# Minibinder against a Streptomyces Nudix hydrolase domain-containing protein

The starting design was a 67-residue minibinder, four strands followed by a helix, modelled against a Nudix hydrolase domain-containing protein from Streptomyces.

Target sequence: MSSVVRVGVQAVVRSDDGVLLGLRKNTFGEGTWGLPGGHLEIGETIFEAATRELMEEVGIRPLGLRVACVTDPQPEANHHMQIGVEVLGYEGRITVREPDRCAGWRFFPLDALPEALFVGSVTVLDSVRAGSLHLNRAVSTATWGA

Starting design: SDEKDQVKYRDKNGKIISKLAIEGNSLVKYEKVGDKYEKIYEIPFNPEDEMDLTIIKQLRELFKLLN

Backbone model:
């Protein structure tokens, strides 16, 4: 019997212009803006999953990662537990690596987020905006995908 | 039942308001109401399923980091 809980990672990439969001298309949550992210895969660590999604979707390699928040599984999000992971710097240029699934990446100020937010990112973004993080201890900056 | 099996959520004053715990073969959420924990939900996992084991292993690592 499989678990009904799924775990996703939501990567928080910040700049002076705010937080990076992508316009979702041809996928769950089409037409909403969401953080880079995806599901934890068998055998992955949380940080490996975040690194993989950032490279696959955005074309950047994180230089350091920190857990920003842990959300509960949510019935309206099909019981997905979302782990917000803050990106502490990166190499590469933000690009649309999956144009069939993302219409573009933009930075939005935290006090002016778009109205149509992806359901999987909402709680993570709320936590970041409120500063209500569980623990802001940086985990060692492993060079994922070295 | 220690740092790797649960994480407690606290308000700005450090008061415990809820916790998320791995108990047996379940992920259990409690809310603190007065002096007692009330179970809000319990989600079973299958200890023989590879995805469930990955999730539980990562949750334990995460709980250690958050404590």
């Amino acid at each position: 019997m499989s678990s009904v809980v799924r775990v996703g990672v939501q990567a928080v990439v910040r700049s002076d212009d705010g937080v990076l969001l992508g316009l979702r298309k041809n996928t769950f949550g089409e037409g909403t803006w969401g953080l880079p992210g995806g599901h934890l895969e068998i055998g992955e660590t949380i940080f490996e999953a975040a690194t993989r999604e950032l490279m696959e979707e955005v074309g950047i390699r994180p230089l350091g990662l920190r857990v920003a928040c842990v959300t509960d599984p949510q019935p309206e999000a099909n019981h997905h537990m979302q782990i917000g992971v803050e990106v502490l710097g990166y190499e590469g240029r933000i690009t649309v690596r999956e144009p069939d699934r993302c219409a573009g990446w933009r930075f939005f100020p935290l006090d002016a987020l778009p109205e149509a937010l992806f359901v999987g990112s909402v709680t993570v973004l709320d936590s970041v905006r409120a500063g209500s993080l569980h623990l802001n201890r940086a985990v060692s900056t492993a060079t994922w995908g070295a | 039942s220690d740092e790797k099996d649960q994480v407690k959520y606290r308000d700005k004053n450090g008061k415990i308001i809820s916790k998320l715990a791995i108990e047996g073969n379940s992920l259990v959420k409690y809310e603190k109401v007065g002096d007692k924990y009330e179970k809000i939900y319990e989600i079973p996992f299958n200890p023989e399923d590879e995805m469930d084991l990955t999730i539980i292993k990562q949750l334990r690592e995460l709980f250690k980091l958050l404590n």

The binder's helix made most of the contacts. At its beginning, E50, M51 and T54 lay against the target's L40–G43 loop, and D52 hydrogen-bonded to target S3. T54 and Q58 hydrogen-bonded to the backbones of target G43 and I46, respectively. Binder I55, L59, L62 and L66 covered a hydrophobic surface that included target V7, M81, V67, I83 and V70. From the binder's strands, K29 formed a salt bridge and Y41 a hydrogen bond with target D72.

All structures and binding effects here, however plausible, were computed rather than measured. Each variant was compared with its parent, the best design up to that point.

## L62->W

L62->W was predicted to decrease the binder's affinity sharply. Binder L62 had rested against target V67, V70 and I83, whereas the variant could not be placed with confidence. Tryptophan's rigid double ring was probably too large for that space.

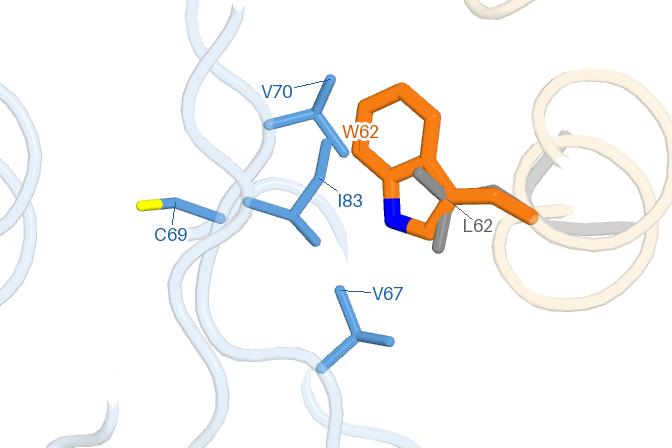
L62->W overlaid on the parent's pose near target V67, V70 and I83, with the old side chain gray, the new one orange and target residues blue. Only one of the repeated predictions is pictured each time, with dashes for its possible hydrogen bonds; the discussion ignores those that don't recur across predictions.

## Y9->W/E50->F/L62->Q

The prediction classed Y9->W/E50->F/L62->Q as strongly affinity-reducing. Binder Y9 had grazed target V70 and H134, and E50 had leaned on target I42. No reliable complex emerged. Putting a polar amide at 62, among hydrophobic side chains, may have been costly, but the edits were not separated.

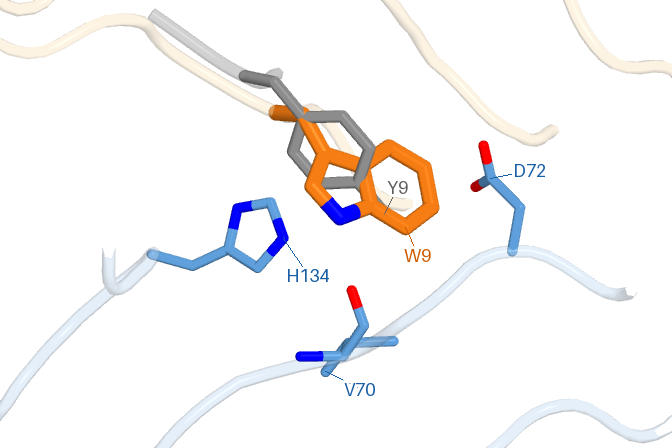
Y9->W overlaid on the parent's pose near target V70, D72 and H134.

## F45->I/Q58->R/L66->E

F45->I/Q58->R/L66->E presumably made the binder far inferior to the parent in modelled binding. Binder F45 had lacked a steady contact, but Q58 had bonded to the target's I46 backbone and L66 had covered target V70 and L135. Charges at those two positions may have been hard to accommodate, though the uncertain pose left this unresolved.

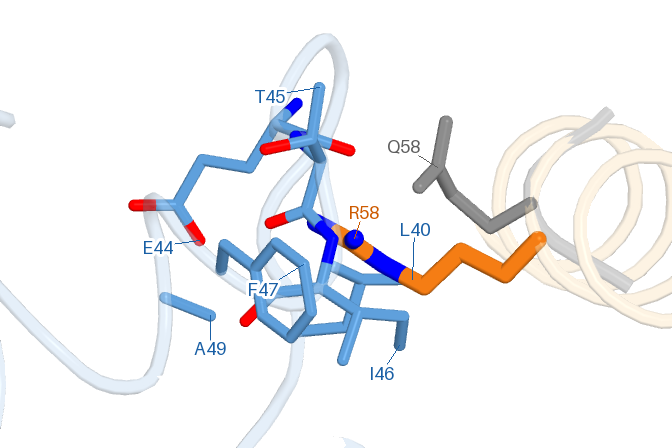
Q58->R overlaid on the parent's pose near target L40, T45 and I46.

## Y41->R/Q58->S/L62->F

Y41->R/Q58->S/L62->F lowered the predicted affinity. The variant had no dependable placement. Binder Y41 and Q58 had hydrogen-bonded to target D72 and I46, respectively. Serine might have fallen short of the I46 backbone, and phenylalanine might have crowded the space beside target V67 and I83.

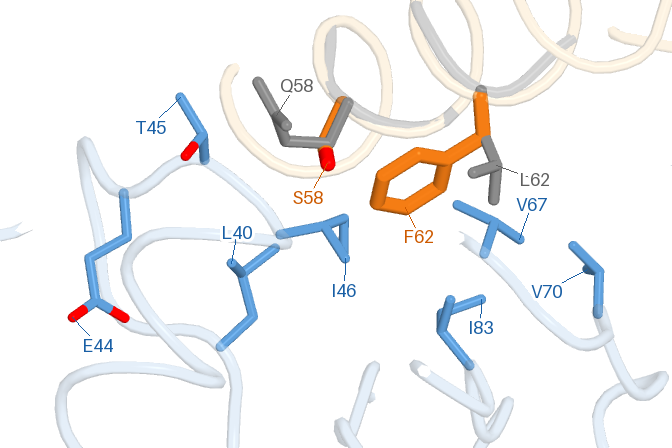
L62->F and Q58->S overlaid on the parent's pose near target I46, V67, V70 and I83.

## L20->N/I43->H/Q58->L

The L20->N/I43->H/Q58->L mutant was computed to be strongly affinity-reducing. Binder L20 had brushed target M81, and I43 had sat against target V4, V5 and P73. Both hydrophobic residues became polar, while leucine at 58 had no side-chain group for hydrogen bonding. Any of these could explain why no convincing pose was found.

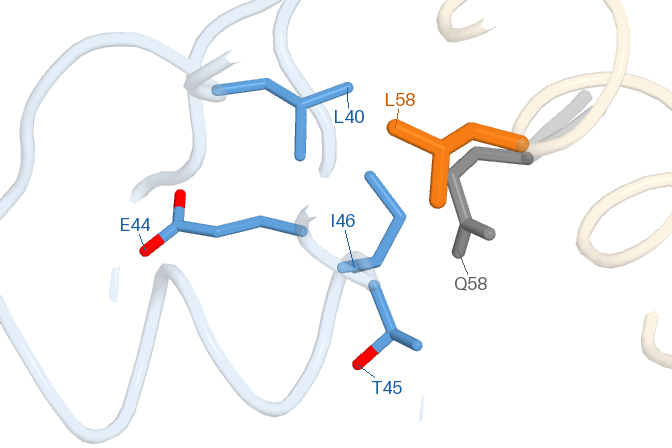
Q58->L overlaid on the parent's pose near target L40, T45 and I46.

## F45->L

For target binding, F45->L was expected to be superior to the parent. Phenylalanine in this binder loop had made no consistent contact, but leucine settled against target V5, perhaps because its smaller, more flexible side chain fitted there. Binder L27 also gained contact with target P73, and L66 with target V67, while Q58 exchanged packing on target I46 for E44. This variant became the parent.

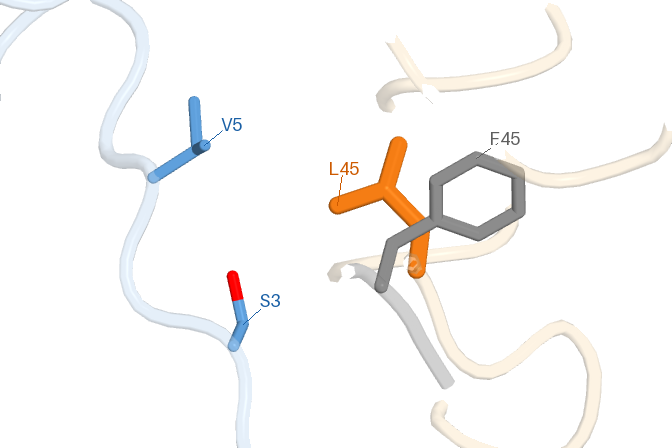
F45->L with target S3 and V5.

## L20->Y/N46->Q/L65->V

L20->Y/N46->Q/L65->V decreased the modelled affinity. Binder Y20 pressed against target V70, D72 and M81, which leucine had only skimmed, and hydrogen-bonded to D72. However, shortening binder L65 removed its contact with target F47, and Q46 lost asparagine's faint touch on target M1. Binder L27 and L66 also gave up their recently gained contacts. The losses may have outweighed the gains, but no edit was isolated.

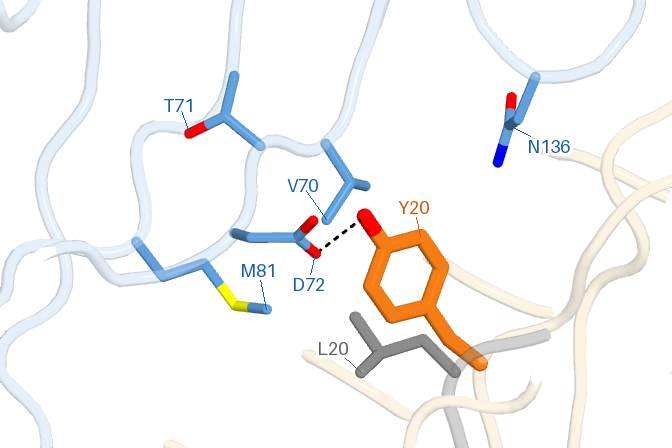
L20->Y with target V70, D72 and M81.

## N46->I

N46->I fell in the strongly affinity-reducing class of predictions. Binder N46 had hardly reached target M1, so its contacts did not explain why the variant lacked a trustworthy pose. Asparagine often stabilizes loops and the starts of helices, and isoleucine may have disturbed the binder's own shape.

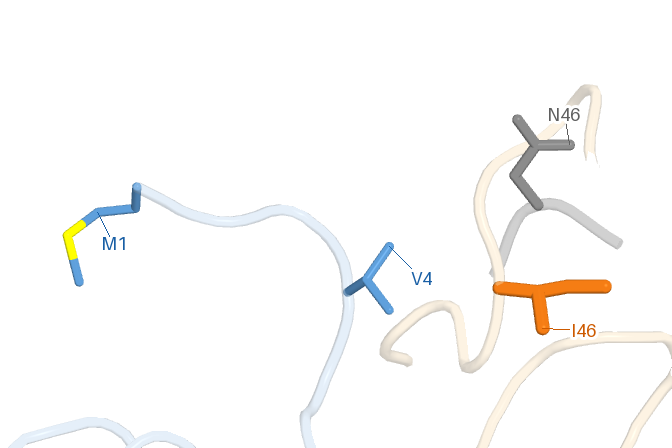
N46->I with target M1 and V4.

## L27->F/Y41->D/Q58->R

L27->F/Y41->D/Q58->R was predicted to leave the binder much inferior to the parent. Binder L27 had contacted target P73, Y41 had bonded to target D72, and Q58 to the target's I46 backbone. The new arrangement was uncertain. Aspartate at 41 could have repelled target D72, although the other edits may also have contributed.

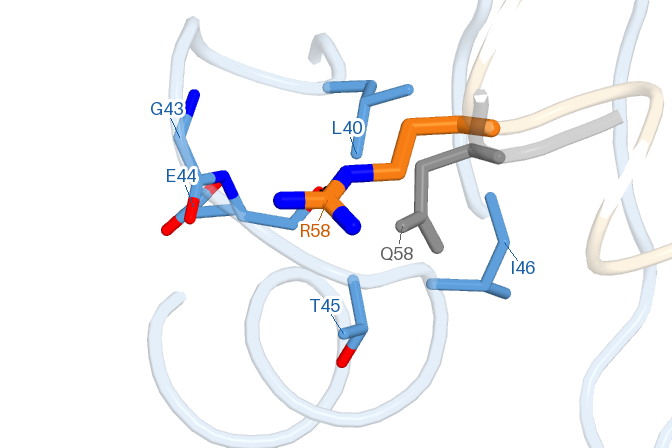
Q58->R with target L40, E44, T45 and I46.

## L62->V

L62->V increased the binder's computed affinity. Valine kept leucine's contacts with target V67 and I83 and exchanged V70 for I46. Binder F63 took up target V70, and Q58 packed against target I46 again in place of E44. A smaller side chain probably let the helix seat better, consistent with the poor prediction for tryptophan here. The edit was carried forward.

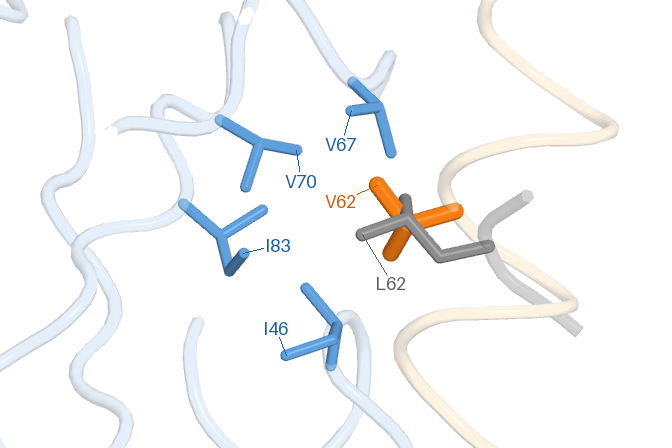
L62->V with target I46, V67, V70 and I83.

## E50->P

E50->P was classed as affinity-neutral in the prediction. Like glutamate, proline lay against target I42, and binder L66 added a contact with target V70. Proline is often tolerated in a helix's first turn, and the charge appeared dispensable. The parent was retained.

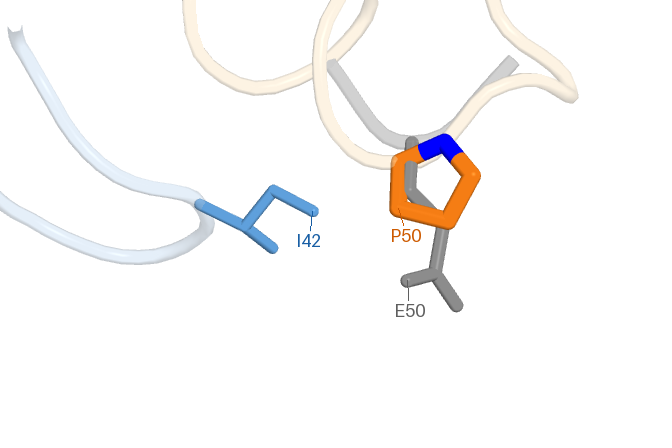
E50->P with target I42.

## K57->R

K57->R presumably left the binder on par with the parent in predicted binding. Neither side chain at this helix position engaged the target steadily, and the positive charge was conserved. The edit was not kept.

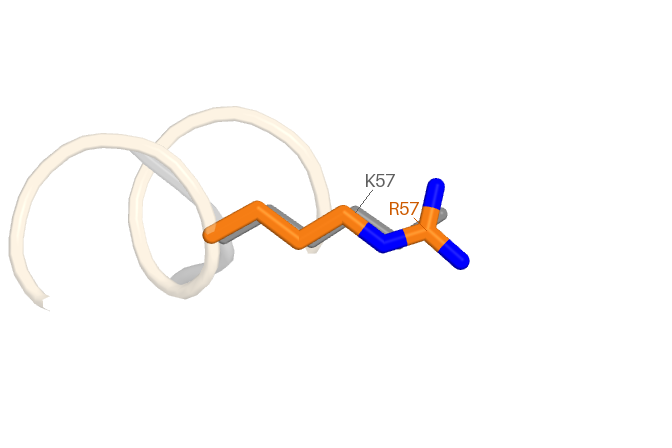
K57->R, with no target residue close enough to be drawn.

## V7->L/N13->D/V62->A

V7->L/N13->D/V62->A raised the predicted affinity. On the binder's first strand, L7 reached target V70, which valine had not. Binder A62 only lightly touched target I46, V67, V70 and I83, while L65 gained target V67 and F63 lost its packing on target V70. Binder position 13 made no steady contact before or after. Neighbouring leucines may have compensated for the smaller residue at 62, but no edit could be credited alone. All three passed into the new parent.

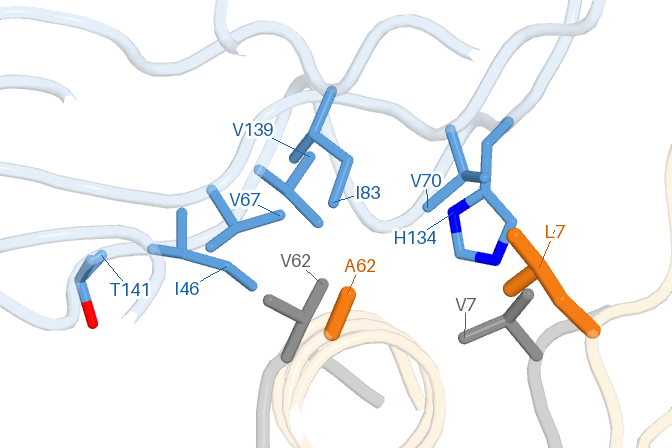
V62->A and V7->L with target I46, V67, V70 and I83.

## R10->Q/M51->R/E61->F

The model classed R10->Q/M51->R/E61->F as affinity-reducing. Binder R51 kept methionine's contact with target I42, lost E41, and hydrogen-bonded to target S2 and the backbones of S3 and V5. Binder F61 lay against target I46 and F47, where glutamate had only grazed W144. Binder position 10 remained peripheral. These mostly added contacts did not explain the decline, though confining a charged arginine can carry a cost.

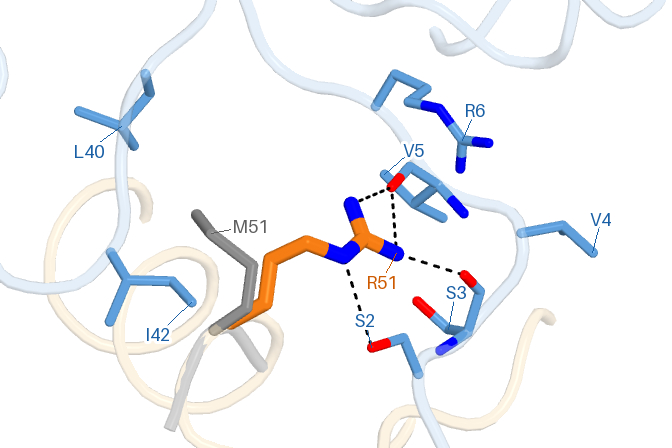
M51->R with target S2, S3, V5 and I42.

## L66->Y

In modelled binding, L66->Y was far inferior to the parent. Tyrosine kept leucine's contacts with target V67, A68 and C69 and added N136, but the binder shifted. Binder Y41 and I43 left target H79, and L27 moved from target V5 to P73, while K29 formed a salt bridge with target D72. The larger ring at the helix end probably pushed the binder out of its better seating.

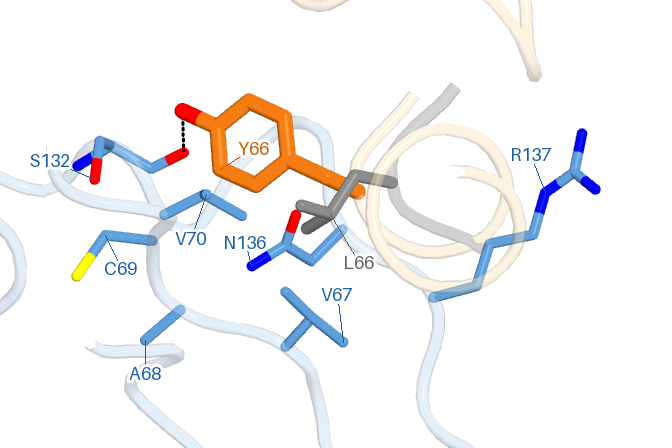
L66->Y with target V67, A68, C69 and N136.

## T54->K

T54->K was expected to decrease affinity greatly. Binder T54 had nestled against target L40, I42 and G43 and hydrogen-bonded to the G43 backbone. Lysine lost that bond and the I42 contact, and binder M51 lost target E41. The long, charged chain seemed a poor substitute for a short hydroxyl-bearing one.

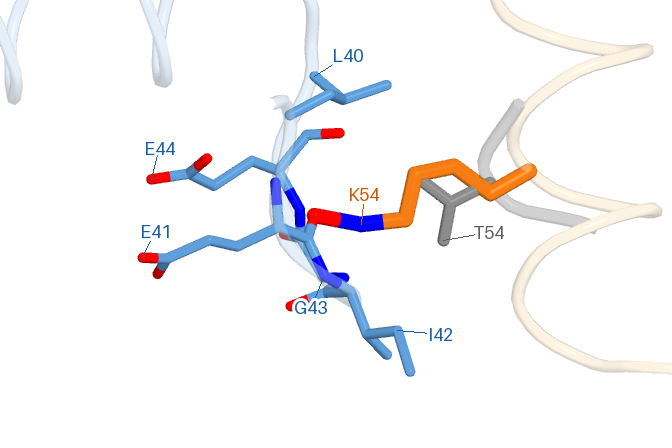
T54->K with target L40, I42 and G43.

## Y41->W/E50->L/F63->H

Y41->W/E50->L/F63->H was predicted to be strongly affinity-reducing. Binder Y41 had bonded to target D72 and leaned on H79, E50 had contacted target I42, and F63 had skimmed target V70. The variant could not be positioned reliably. Losing the tyrosine hydroxyl was one possible cause, untested on its own.

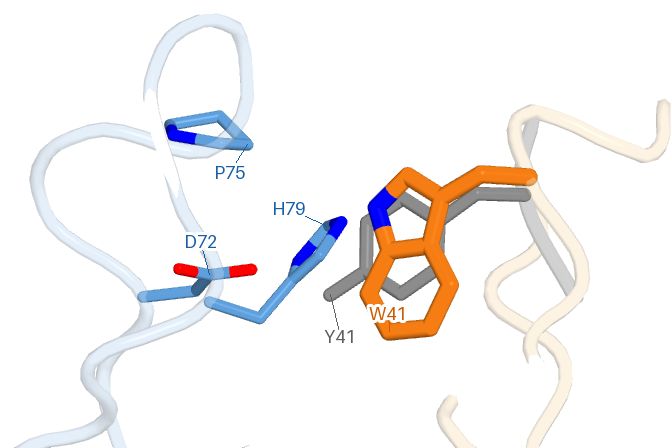
Y41->W overlaid on the parent's pose near target D72, P75 and H79.

## T54->I

T54->I presumably made the binder much inferior to the parent in computed binding. Isoleucine still touched target L40 and I42 but lost both the packing and the hydrogen bond at G43. The binder shifted, with L27 leaving target V5, and Y41 and I43 leaving target H79. Isoleucine is branched like threonine but has no hydroxyl. Since lysine also lost the G43 bond, that bond probably anchored the helix.

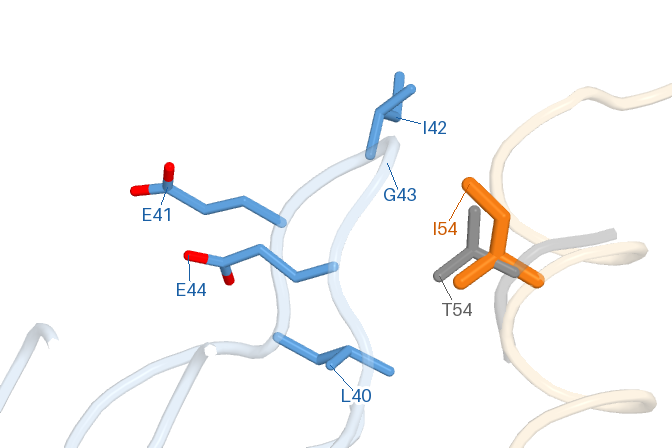
T54->I with target L40, I42 and G43.

## The resulting design

The best design came from V7->L/N13->D/V62->A and differed from the start by V7->L/N13->D/F45->L/L62->A. It was predicted to bind far better than the starting design, with a confidently modelled interface.

Final sequence: SDEKDQLKYRDKDGKIISKLAIEGNSLVKYEKVGDKYEKIYEIPLNPEDEMDLTIIKQLREAFKLLN

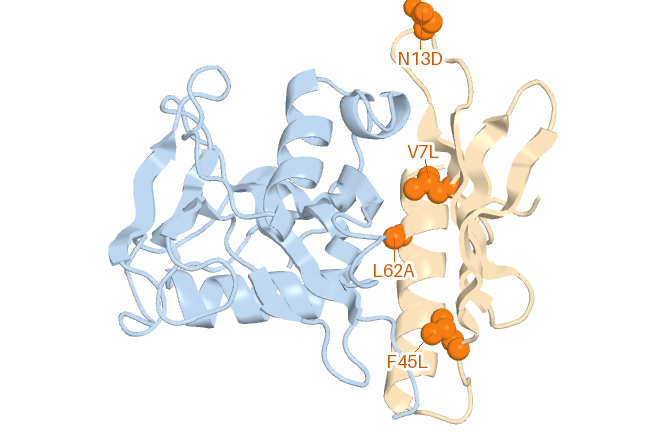
The final complex, with the target pale blue, the binder pale orange and side chains that differ from the start as orange spheres.

## What the predictions favored

The predictions favored a closely seated helix with polar anchors. Binder position 54 called for threonine, bonded to the target's G43 backbone. Binder Q58 bonded to the target's I46 backbone and Y41 to target D72. Every variant replacing either fared worse, though always alongside other edits.

Around those anchors, the target suited aliphatic side chains: binder L45 and I43 on target V5, I55 on target V5 and V7, L7 on target V70, L65 on target F47, V67 and W144, and L66 on target V67–C69. Position 62 was best kept small, as valine or, together with L7 and D13, alanine. Binder positions 50 and 57 tolerated proline and arginine without gain.

The modelling argued against large rings at binder positions 62 and 66, lysine or isoleucine at 54, and isoleucine at loop position 46. Additional contacts did not by themselves improve predicted binding, particularly when they displaced the binder.